Designing a nanobody against a fungal stress-response A/B barrel protein

A proline in a helix is the landmark of this site on the target, a stress-response A/B barrel domain-containing protein from Agaricomycetes. Two glutamates follow it closely, and an alanine-rich helix precedes it. The binder is a nanobody. Every judgement of binding here rests on a prediction, and the structures too are computed rather than measured.

Target sequence: MSTTSADPAISRFLGFKFKEGTTDEQKANAVKGLFKLYEDLARYVNQGPVGGKSLAQGPSRRFDYMFTVEFKNAAARDAFSASPEHEGGKTRLAPIVEDVLAYDYVKEEYGF

Starting nanobody: EVQLVESGGGLVQAGGSLRLSCVASGITLDSDVMAWYRQPPGNERDWVATIIKYGTDYADSVKGRFTVSRDNAKNTLYLQMNSLEPEDTATYYCWDSTSKIWGQGTLVTVSS

The predicted pose of the binder on its target:
């Protein structure tokens, strides 16, 4: 049986797919910008981003880079997403990003 | 057209108080997240305060001195600034998460 706290931390799983023709320099700058964004908004964040380039192969590959993040709680996650820093990050990435995956969840403990 | 207009800035002696206003037009201010930022001369824009539906949060440098609030009937976000210090000198901007825009800014100068 899993349990959660009344105001639990929120985990986020991120994936990025870059448009065809995006250079390695553009990808590196995008990853640098992601880390800068999380530094600027560290007040909302417990951990991350942690991740890197996908090892997926073949036709099942969807995303090029994958990261995990943990927010302090739902209010922190919402304030992060609503921030001008986050909007600036989205605007800078839009020209080179084809798709973004973002799934939020609460870590559950299964007592087995 | 959607606009945010800050007002209430000016010159004040250290230890004084000011109340800043941010009035929205073209939208109703009922956004989940709004914030105040400030840009000291020659520096980057820094976070000051955030108001969300169920709470407020402040930068460490202003806690206990500044209070963010809003009056949805007047379509206005406020920042009450007490015990002002010379380091509070900056142009103050409001941010609205729904419209994703900044105001034009209002200058606060705190003299010794």

Residues are numbered sequentially along each chain, not by an antibody scheme. At the start, the binder's Tyr37, Trp95 and Trp102 gather around that proline, the target's Pro84. Tyr37 also hydrogen-bonds to target Glu85, and Trp95 to the backbone of target Ala82, while binder Lys100 forms a salt bridge with target Glu87. All edits are to the binder, and each mutant is compared with its parent, the best design so far.

1. Ile52Thr with Ser97Asp ranks far lower than the parent. In CDR2, Ile52 rests against target Ala75, whereas the threonine finds no steady partner here. In CDR3, Asp97 keeps the serine's contact with target Ala82, but sets a charge beside a methyl group that cannot compensate it. Either edit could be responsible, and neither is kept.

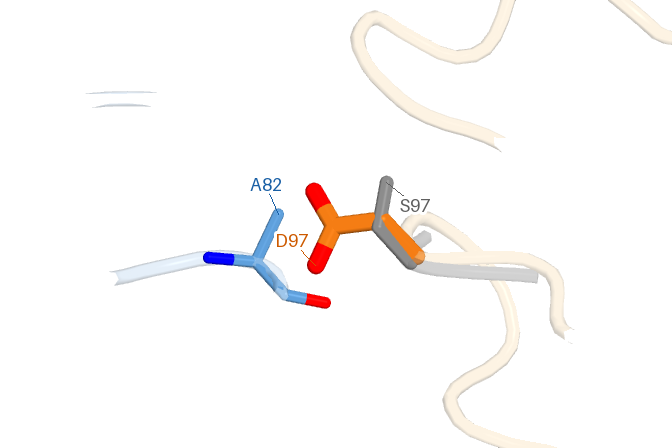
Ser97Asp beside target Ala82, with the old side chain in gray, the new one in orange and the target in blue. Only one of the repeated predictions is pictured each time, with dashes for its possible hydrogen bonds; a bond that most other predictions lack is treated as absent in the text.

2. Thr98Lys leaves predicted affinity about the same. Neither residue at this CDR3 position makes lasting contact with the target, so the added charge probably has little to act on. The parent stays.

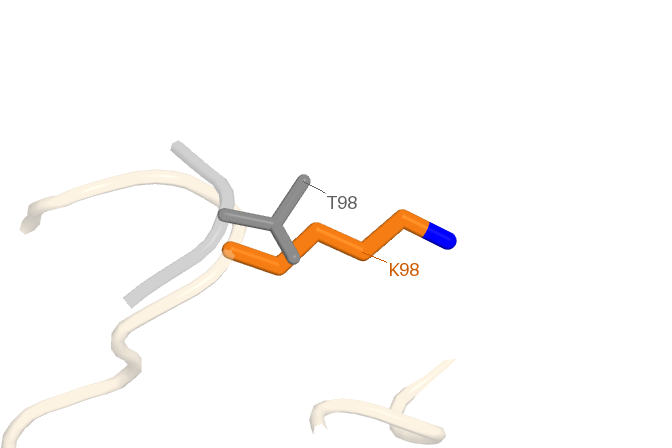
Thr98Lys, with no target residue near enough to draw.

3. With Thr50Ile and Lys100Asn together, predicted affinity is far lower. In the parent, Thr50 of CDR2 grazes target Tyr44, and Lys100 of CDR3 pairs with target Glu87. A short, neutral asparagine cannot form that salt bridge, but the mutant cannot be placed reliably on the target, so its contacts are unknown and neither edit can be singled out.

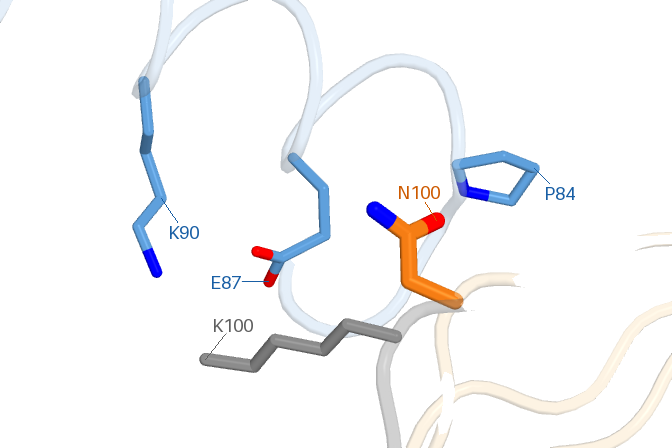
Lys100Asn with target Pro84, Glu87 and Lys90.

4. Asp57Leu ranks higher. The aspartate in CDR2 has no stable contact, while the leucine lies against target Tyr44. An aromatic ring offers a broad nonpolar surface, which likely suits a hydrocarbon side chain better than a carboxylate that prefers water. This mutant becomes the parent.

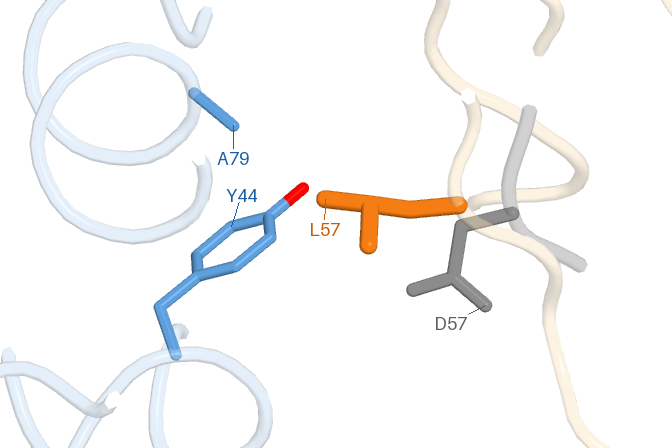
Asp57Leu with target Tyr44 and Ala79.

5. Ile52Phe lowers predicted affinity. The ring keeps the isoleucine's contact with target Ala75 and reaches Ala79, and binder Thr50 gains a hydrogen bond to target Tyr44. These gains do not explain the drop, and they show that a design can touch more of its target and still fare worse.

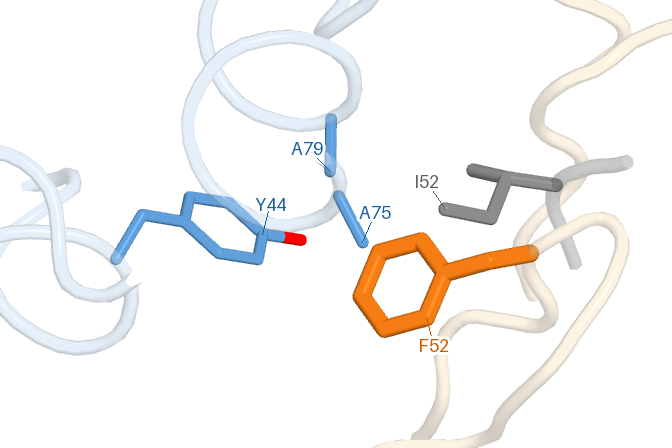
Ile52Phe among target Tyr44, Ala75 and Ala79.

6. The mutant carrying Ser97Asp and Lys100Phe ranks far lower. No trustworthy pose emerges, so only the parent's contacts offer clues. One edit puts a charge where serine meets target Ala82, and the other removes the positive partner of target Glu87. Both are plausible costs, and the pair does not separate them.

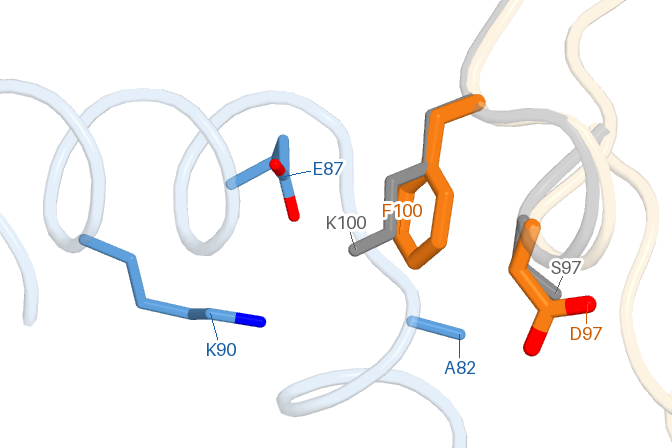
Ser97Asp and Lys100Phe laid onto the parent's pose, with target Ala82, Glu87 and Lys90.

7. For Thr50Pro, predicted affinity is far lower. Threonine only brushes target Tyr44 and Ala79, and proline sits more firmly on Ala79, so the contacts give no clear cause. Proline lacks a backbone amide hydrogen and restricts the chain's angles, which may disturb the strand leading into the CDR2 loop.

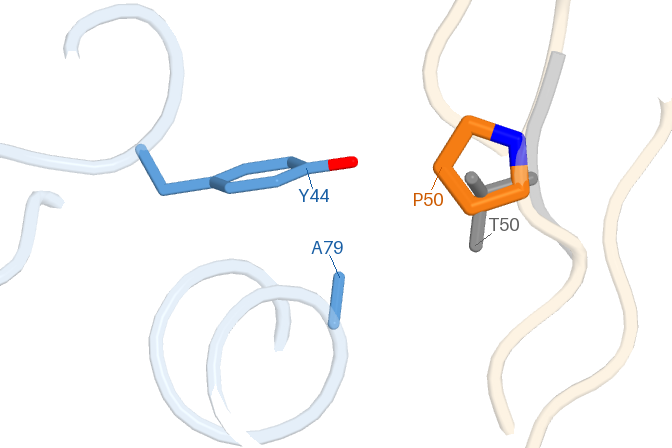
Thr50Pro next to target Tyr44 and Ala79.

8. Trp95Val combined with Lys100Gln ranks far lower. In the parent's CDR3, Trp95 hydrogen-bonds to the backbone of target Ala82 and covers Ser83, Pro84 and Glu87. Valine has neither the indole's donor nor its breadth, and glutamine lacks the charge for the salt bridge to Glu87. The mutant's placement is uncertain, and either loss or both may be the reason.

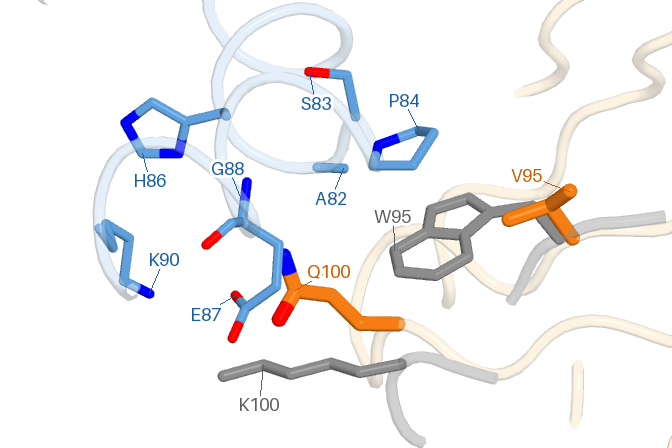
Trp95Val and Lys100Gln laid onto the parent's pose, with target residues including Ala82, Pro84, Glu87 and Lys90.

9. Lys100Arg gives lower predicted affinity. Like lysine, arginine pairs with target Glu87 and lies near the positive charge of target Lys90. Binder Val33 also picks up target Ala79, and binder Thr50 a hydrogen bond to target Tyr44. Nothing in these contacts accounts for the result, though it suggests that charge is not all that matters at this position.

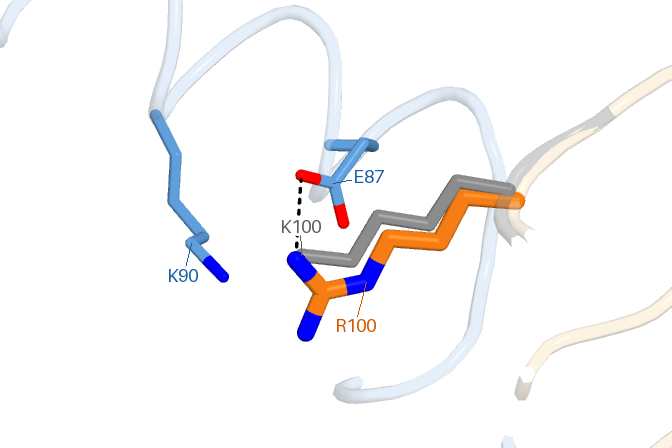
Lys100Arg with target Glu87 and Lys90.

10. Val33Ser ranks about level with the parent. This CDR1 residue goes from resting on target Ala82 to skimming it, while binder Ile52 gains contact with target Ala79. The two shifts may offset each other. Valine is retained.

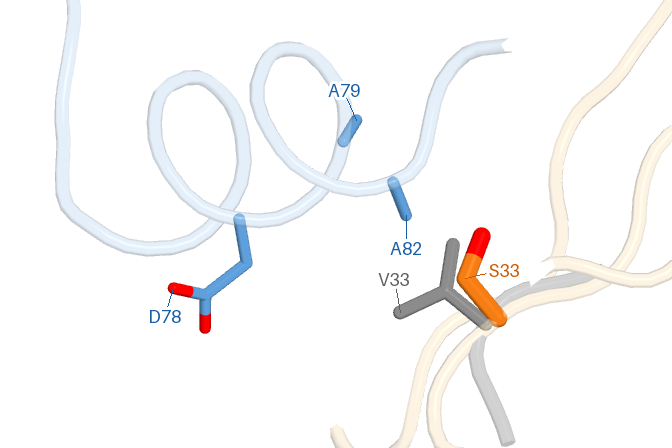
Val33Ser near target Asp78, Ala79 and Ala82.

11. Predicted affinity is lower with Leu57Glu. The leucine's packing against target Tyr44 gives way to glancing contact with Tyr44 and Arg43, and no salt bridge forms with the arginine. Both acidic residues seen here trail leucine, which supports the idea that this spot rewards nonpolar contact.

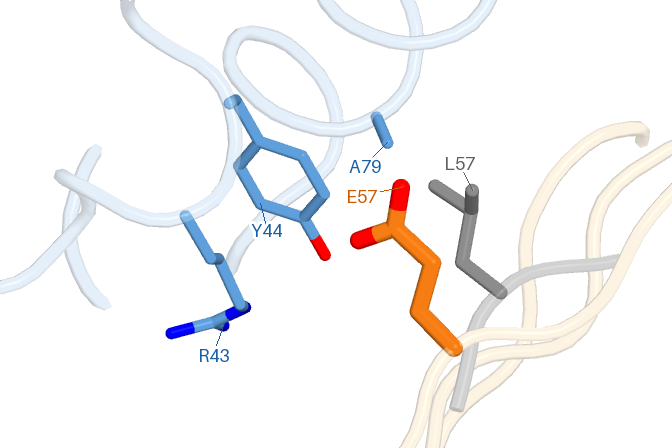
Leu57Glu with target Arg43, Tyr44 and Ala79.

12. Ser31Asn raises predicted affinity. Neither residue at this CDR1 position holds a steady contact with the target, so the contacts leave the gain unexplained, although an effect on loop shape is possible. Asn31 joins Leu57 in the new parent.

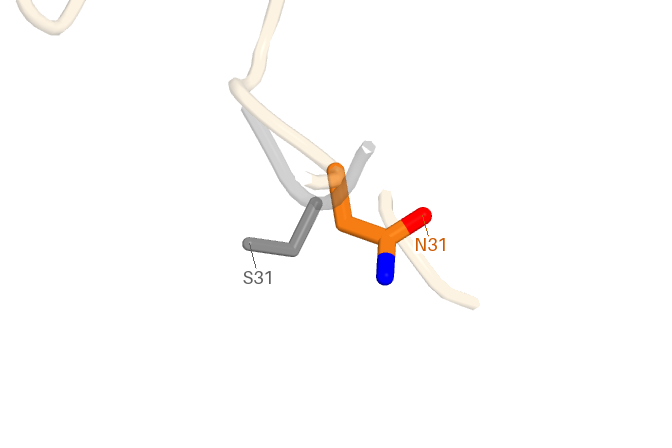
Ser31Asn, with no target residue close enough to be shown.

13. Ile52Thr with Ser97Gly ranks higher. Thr52 keeps contact with target Ala75 and adds Asp78, while Gly97, having no side chain, hardly meets target Ala82. Elsewhere, binder Val33 reaches target Asp78, binder Thr50 settles on Ala79, and binder Trp47 hydrogen-bonds to Tyr44. In exchange, binder Tyr37 loses a hydrogen bond to target Arg43, and binder Trp95 its contact with Glu87. Smaller residues may let the nanobody sit better along the alanine-rich helix, but neither edit can take the credit alone. Since Ile52Thr is also in the first mutant, suspicion there shifts toward Asp97, though the parents differ. Both new edits are carried forward.

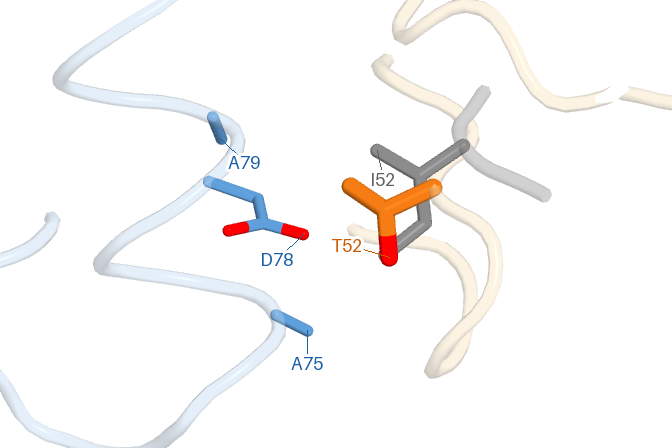
Ile52Thr with target Ala75, Asp78 and Ala79.

14. Gly97Leu sends predicted affinity far lower. Leucine presses on target Ala82, binder Trp95 regains target Glu87, and binder Val33 loses target Asp78, partly undoing the previous rearrangement. A bulky side chain here probably acts as a wedge between CDR3 and the helix.

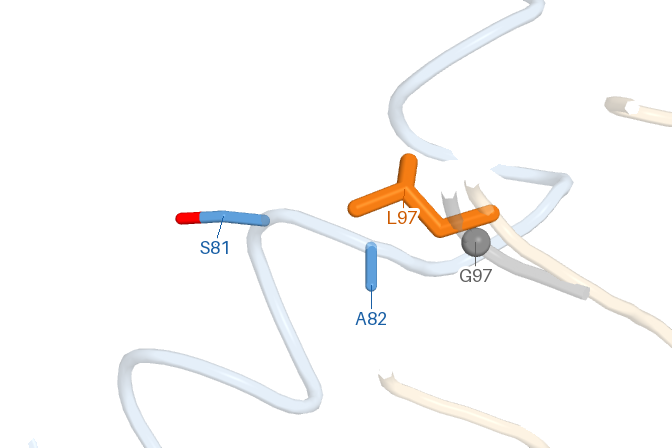
Gly97Leu beside target Ser81 and Ala82.

15. Thr50Leu ranks far lower than the parent. Leucine adds target Tyr44 to the threonine's contact with Ala79, but binder Trp47 loses its hydrogen bond to that tyrosine and binder Thr52 leaves Ala75. Binder Val33 shifts from target Asp78 to Ala79, and binder Lys100 gains a hydrogen bond to the backbone of target Ser81. The longer side chain seems to make room for itself at its neighbours' expense.

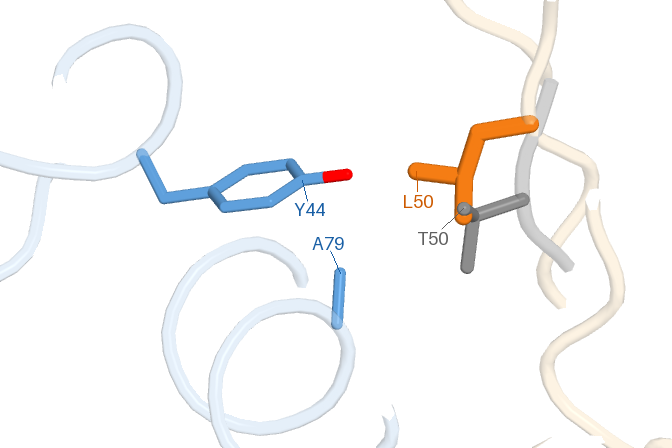
Thr50Leu with target Tyr44 and Ala79.

16. With Thr50Val, predicted affinity is essentially unchanged. Valine meets target Ala79 as threonine does, while binder Tyr37 recovers its hydrogen bond to target Arg43 and binder Leu57 touches Ala76. Valine has nearly the shape of threonine without the hydroxyl, so size appears to matter more here than polarity. The parent keeps Thr50.

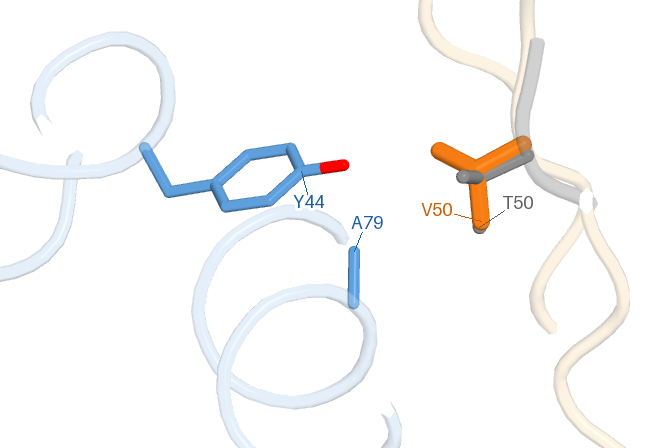
Thr50Val with target Tyr44 and Ala79.

17. Together, Thr50Ile and Tyr54Asp rank far lower. Like leucine, Ile50 contacts target Tyr44 as well as Ala79, and the hydrogen bond from binder Trp47 again disappears. In CDR2, Tyr54 lies across target Ala74, Ala75 and Asp78, whereas aspartate gives up that cover and brings a negative charge close to Asp78. A new salt bridge from binder Lys53 to Asp78 apparently cannot compensate. Both edits may contribute.

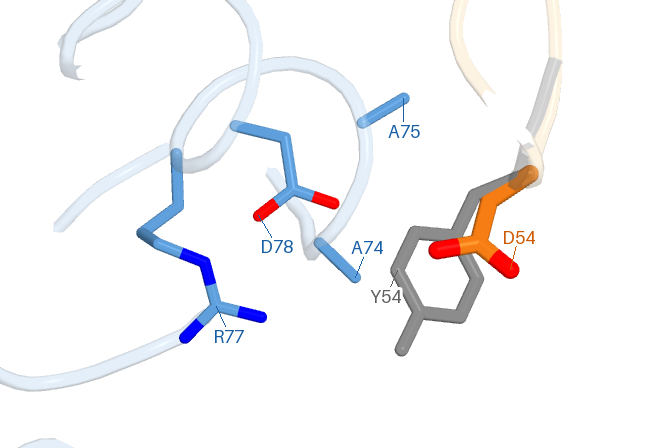
Tyr54Asp with target Ala74, Ala75, Arg77 and Asp78.

18. Gly55Arg ranks much the same as the parent. Where the CDR2 glycine scarcely reaches target Ala75, arginine lies against it and forms a salt bridge with target Asp7. However, binder Thr52 and Tyr54 lose target Asp78 and binder Leu57 loses Ala75, while binder Trp95 regains Glu87. The gains and losses may cancel, and the edit is not kept.

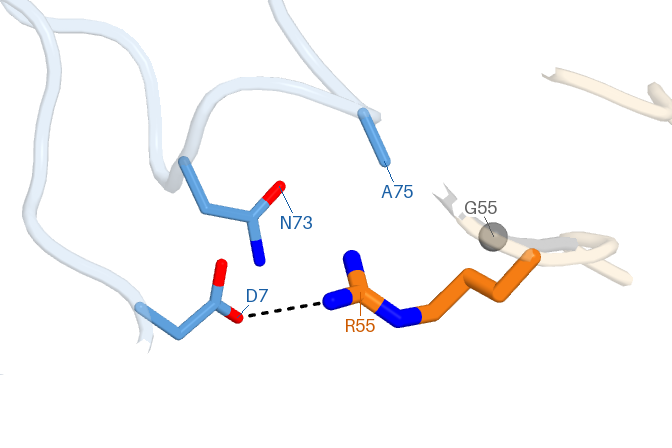
Gly55Arg with target Asp7, Asn73 and Ala75.

The best design overall is mutant 13, which carries Ser31Asn, Ile52Thr, Asp57Leu and Ser97Gly. Its predicted affinity is far higher than that of the starting nanobody, and its interface is modelled with confidence.

Final nanobody: EVQLVESGGGLVQAGGSLRLSCVASGITLDNDVMAWYRQPPGNERDWVATITKYGTLYADSVKGRFTVSRDNAKNTLYLQMNSLEPEDTATYYCWDGTSKIWGQGTLVTVSS

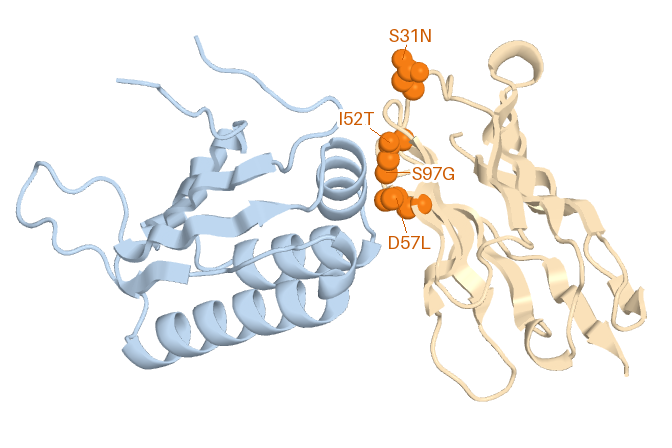
The whole final complex, with the target in pale blue, the binder in pale orange and the side chains that differ from the start as orange spheres.

Against this target, the predictions favor a binder that surrounds Pro84 with aromatic rings. The binder's Tyr37, Trp95 and Trp102 do this, with Tyr37 hydrogen-bonding to target Glu85 and Trp95 to the backbone of Ala82. Their importance is inferred mainly from the modelled contacts, since none is edited alone. Beside them, lysine at binder position 100 is the preferred partner for target Glu87, even over arginine.

Along the target's alanine-rich helix, the predictions favor compact binder residues: threonine or valine at 50, and threonine at 52 together with glycine at 97. Larger side chains have their place nearby, where binder Tyr54 covers target Ala74, Ala75 and Asp78, and binder Trp47 and the nonpolar Leu57 meet target Tyr44. Asparagine at binder position 31 is favored for no visible reason, and positions 33, 55 and 98 tolerate the edits tried.

The predictions disfavor extra bulk at binder positions 50, 52 and 97, proline at 50, and an acidic residue at 57. Aspartate at 54 or 97, loss of Trp95 and a neutral residue at 100 also look best avoided, although that evidence comes only from paired edits.